Q: The target is large ribosomal subunit protein bL25 from Azobacteroides pseudotrichonymphae genomovar. CFP2.

Target sequence: MKTFQLKGFRRDFLGKKAVKAYRKESLIPCVLYGGNENVIHFNVFRENLRKLVYTPDVFIVNLCIEEKLYLSILKEIQFHPVNDEILHVDFLRIFKNKPVIIEIPVVLEGLAEGIKAGGKLCSEMRKLKVKGFYKDFPERLVINVENLELGKTIQVGKLSFDNLELLNAKDNVVASVKLTRTARSTVSQ

Starting minibinder: DEIIREFRRALRIMKRAYKEKDYEEAWDALKPFLKALGKIKGMSKKEISKLNVKMFFAFIEEEDKKQ

A: All effects on binding are estimated from modeled structures, and none has been tested experimentally.

Q: The first mutant combines K21S and D22Q in the binder's loop. K21 lies against target K135 and hydrogen-bonds through its backbone to target Y134, while D22 forms a salt bridge with target K96. What happens?

A: The mutant is predicted to bind far worse and has no reliable placement on the target. Losing the salt bridge may contribute, though the substitutions cannot be judged separately.

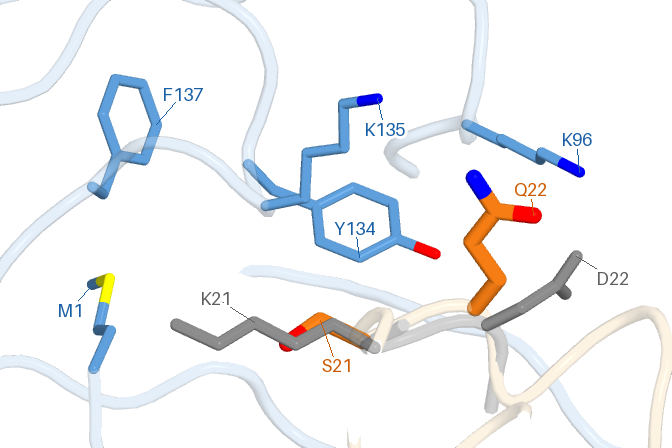
K21S and D22Q near target K96, Y134 and K135, with old side chains gray, new ones orange and target residues blue. Only one of the repeated predictions is pictured each time, with dashes for its possible hydrogen bonds; only those that persist from model to model count as bonds in the text.

Q: What about K21Y with Y23S? Binder Y23, on helix 2, nestles among target T3, I60, L71 and Y134.

A: By the model, binding is much less likely. No dependable complex emerges. Serine probably leaves that largely hydrophobic patch uncovered, although K21Y may share the blame.

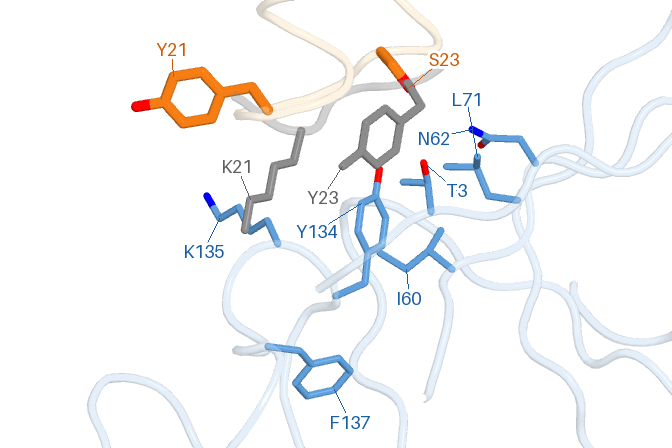
K21Y and Y23S beside target T3, I60, L71, Y134 and K135.

Q: Binder D64, on helix 3, hydrogen-bonds to target T3. How does D64N fare?

A: It is predicted to impair binding. Asparagine only grazes T3, suggesting that a charged carboxylate holds this hydrogen bond better than a neutral amide.

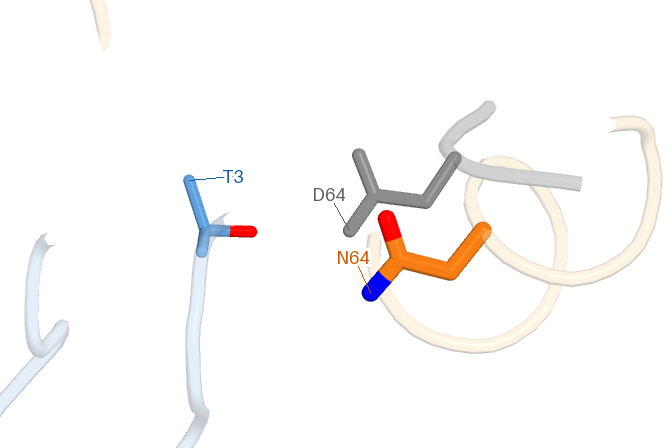
D64N beside target T3.

Q: And D22E with I60E? Binder D22 pairs with target K96, and binder I60, on helix 3, rests on target Q5.

A: Together they are predicted to be very damaging, leaving the binder's position uncertain. The longer acid might fit the loop poorly, or a charge at position 60 might be costly to bury.

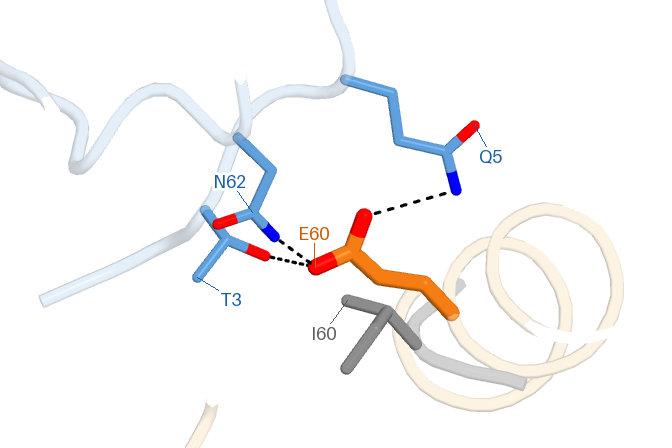
I60E near target T3, Q5 and N62.

Q: What does D22G do alone, at the loop residue facing target K96?

A: Predicted binding is far worse, with no trustworthy arrangement of the chains. Glycine removes the charge and adds flexibility, and either could matter.

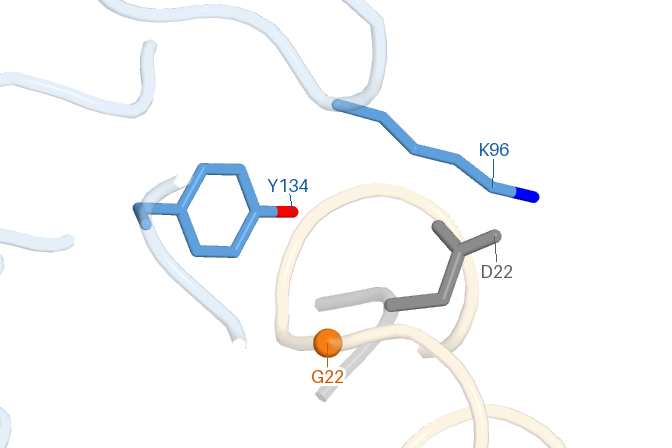
D22G near target K96 and Y134.

Q: And D22P, at that same partner of target K96?

A: This too is predicted to be very harmful, and the contacts cannot be read. Since flexible and rigid replacements both fare badly, the missing aspartate is the likelier cause.

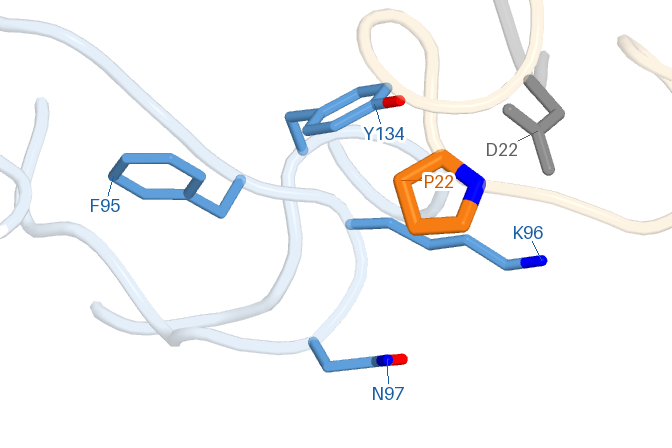
D22P near target F95, K96, N97 and Y134.

Q: Binder K50, on helix 3, has no consistent contact with the target. What comes of K50R?

A: It is predicted to improve binding, so this mutant replaces the starting design as the incumbent. Arginine makes no lasting contact either, so the contacts do not explain the gain.

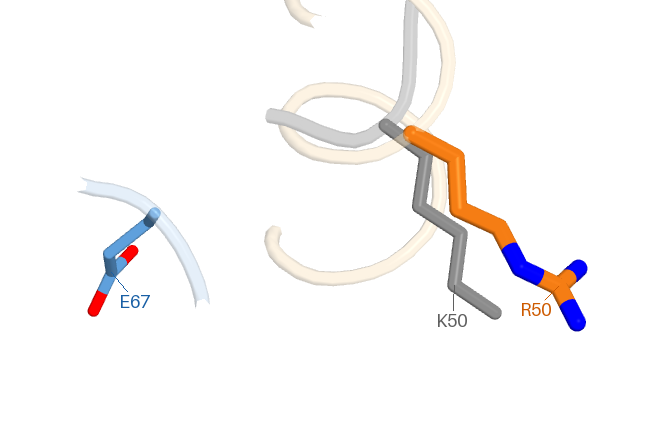
K50R near target E67.

Q: How about F56V with E61D, on helix 3? F56 lies against target N62 and L69, while E61 just brushes target Q5.

A: The model makes this mutant much less likely to bind and cannot place it reliably. Valine probably covers too little of the ring's footprint, though E61D may also contribute.

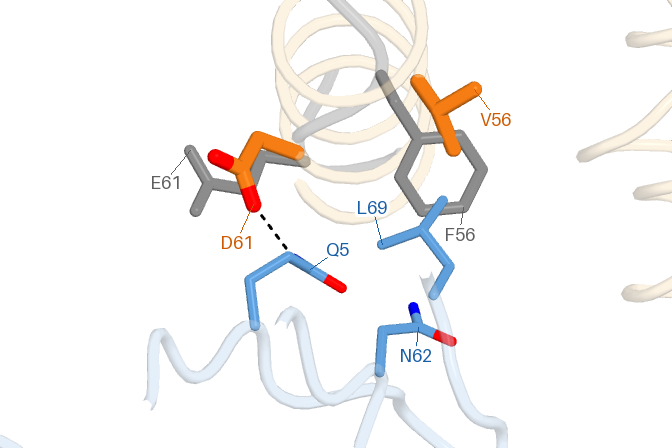
F56V and E61D near target Q5, N62 and L69.

Q: In the incumbent, loop residue K21 hydrogen-bonds to target Y134 and to the backbone of target K135, which it also leans on. What does K21G do?

A: It is predicted to impair binding severely, with no clear bound arrangement. Glycine can still make backbone hydrogen bonds, so the lysine side chain likely matters, by gripping K135 or steadying the loop.

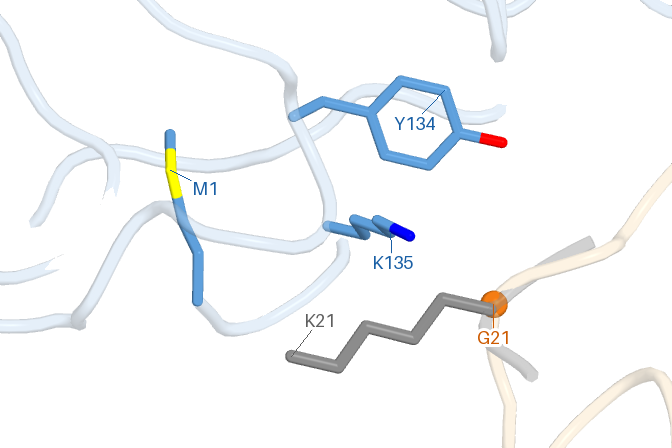
K21G near target Y134 and K135.

Q: Suppose K21G, at that same contact, comes with K35R. Binder K35, on helix 2, has no regular target partner.

A: The pair is predicted to bind far worse, again without a dependable complex. K21G alone seems enough to account for that.

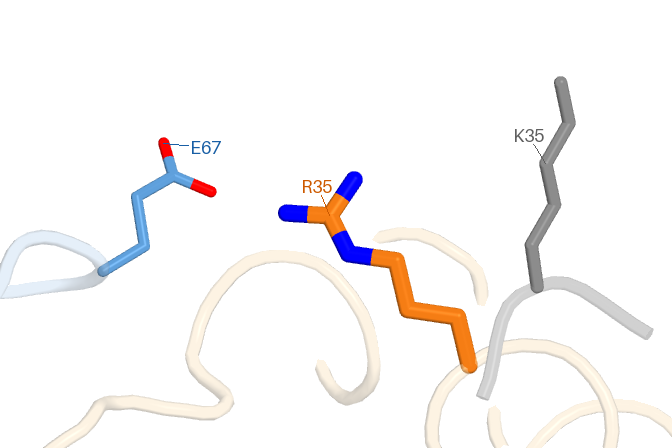
K35R with target E67.

Q: What about K45R with D64E, both on helix 3? K45 has no persistent target contact, and D64 hydrogen-bonds to target T3.

A: The combination is predicted to be advantageous and joins the incumbent. E64 lies against T3 and hydrogen-bonds to both its side chain and its backbone, while R45 only skims target E67. Glutamate's extra reach is a plausible reason, but neither substitution is seen alone.

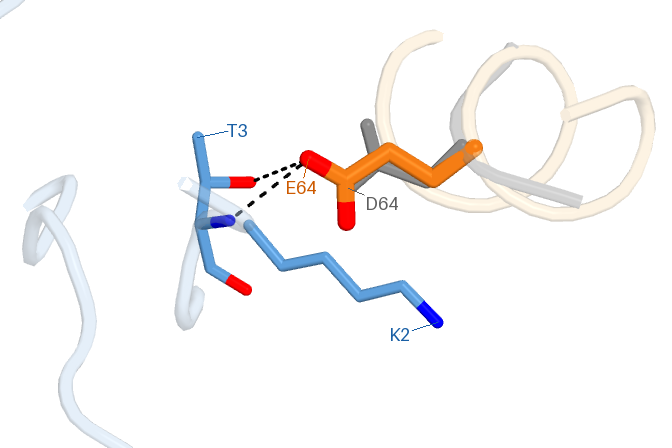
D64E beside target K2 and T3.

Q: And K35R with V53T? Binder K35 has no regular partner, while V53, on helix 3, sits against target C64.

A: This mutant is more likely to bind, by the model, and both substitutions are kept. T53 retains the C64 contact and hydrogen-bonds to target E67. Binder W27 and R50 also settle against E67, while binder S49 loses a hydrogen bond to the backbone of target E66. Threonine may suit the site by adding a hydroxyl to a valine-like shape, though K35R could contribute.

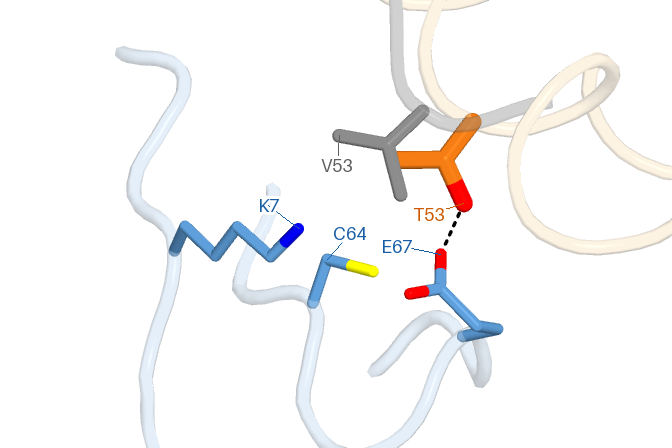
V53T near target K7, C64 and E67.

Q: Binder L11, on helix 1, makes no sustained contact with the target. What happens with L11R?

A: It is predicted to be harmful. Arginine finds no partner either, so the interface offers no explanation. A charge there might disturb the binder's own packing.

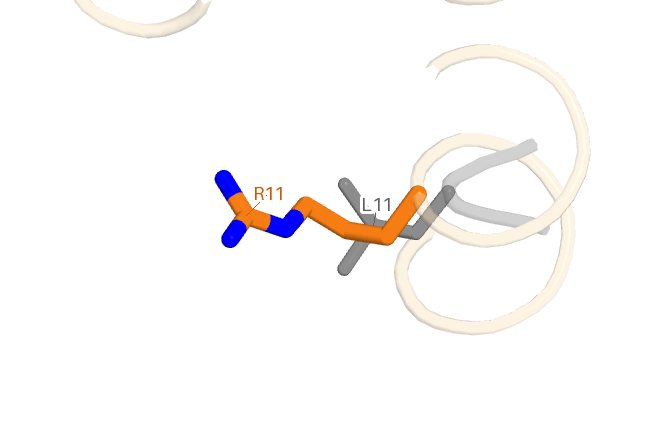
L11R, with no target residue close enough to show.

Q: Binder I60 rests on target Q5. How does I60Q fare?

A: Binding is predicted to be far worse, and the binder's placement becomes unreliable. As with glutamate earlier, a long polar side chain may shed water here without finding compensating hydrogen bonds.

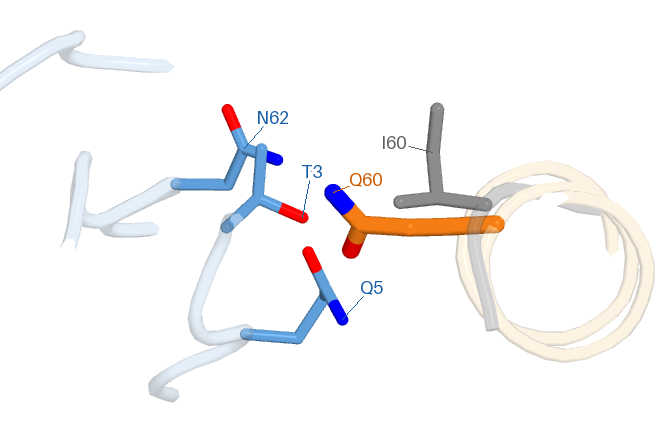
I60Q near target T3, Q5 and N62.

Q: And I60A, at the same contact with target Q5?

A: That substitution is predicted to be helpful and enters the incumbent. Alanine still touches Q5. Binder Y18 gains a hydrogen bond to target T3, and binder E64 now meets target K2, while binder D22 loses its packing against target K96 but keeps the salt bridge. A small nonpolar residue may let the helices settle closer without burying a polar group.

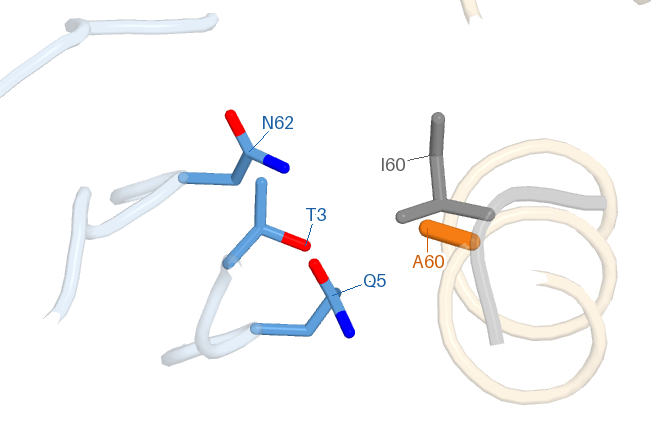
I60A near target T3, Q5 and N62.

Q: What of Y18I with S49A? Y18, on helix 1, hydrogen-bonds to target T3, and S49, on helix 3, touches target E67.

A: By the model, this mutant is less likely to bind. A49 still touches E67, but I18 has no steady hold on the target. The lost tyrosine hydrogen bond is the likelier cause, though S49A cannot be cleared.

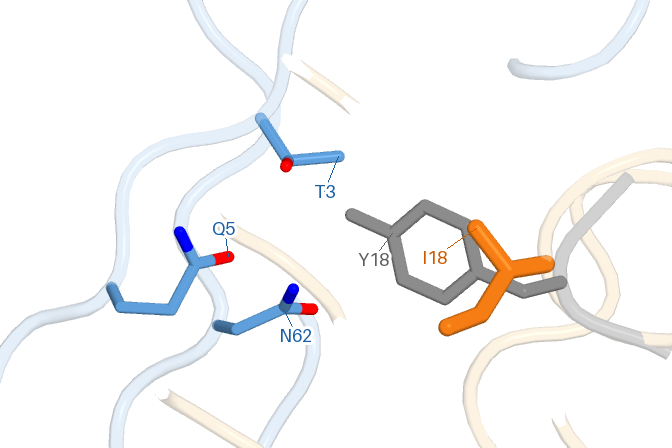
Y18I near target T3, Q5 and N62.

Q: Binder F56 now lies against target N62. What does F56N do?

A: It is predicted to be very damaging, with no convincing complex. Taken with the valine mutant, this suggests that the site needs a broad aromatic face, even beside a polar target residue.

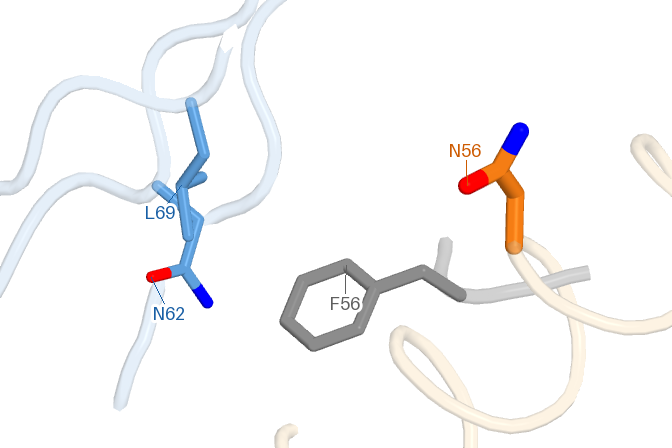
F56N near target N62 and L69.

Q: Where does that leave the design?

A: The best overall carries K35R, K45R, K50R, V53T, I60A and D64E. It is predicted to bind far better than the starting design, and its interface is modeled with confidence.

Final sequence: DEIIREFRRALRIMKRAYKEKDYEEAWDALKPFLRALGKIKGMSRKEISRLNTKMFFAFAEEEEKKQ

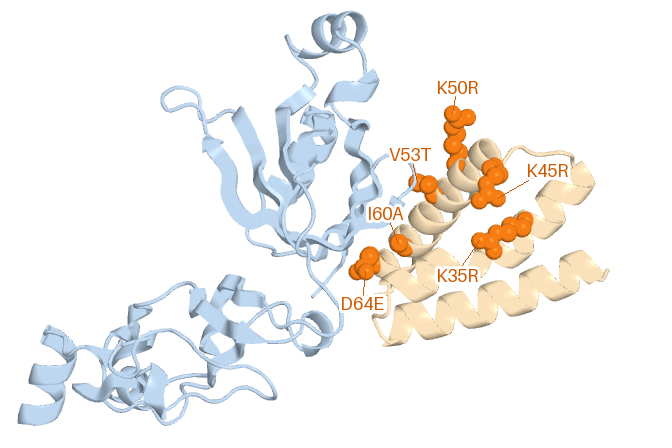
The whole final complex, with the target pale blue, the binder pale orange and side chains that differ from the start as orange spheres.

Q: What does this target want from a binder?

A: The predictions favor an aromatic center bordered by specific polar contacts. Binder Y23 covers target T3, I60, L71 and Y134, and binder F56 covers target N62. Binder W27 and F57 flank target C64, though no mutant probes them. In the binder's loop, the predictions favor lysine at 21 for target Y134 and K135, and aspartate at 22 for target K96.

On helix 3, they favor a small nonpolar residue at 60 and, for unclear reasons, arginine at 50. Paired substitutions give less direct support to threonine at 53 for target E67, and to tyrosine at 18 and glutamate at 64 for target T3.

They argue against replacing binder K21 or D22, shrinking the rings at 23 or 56, putting a long polar side chain at 60, neutralizing the acid at 64, or placing arginine at 11.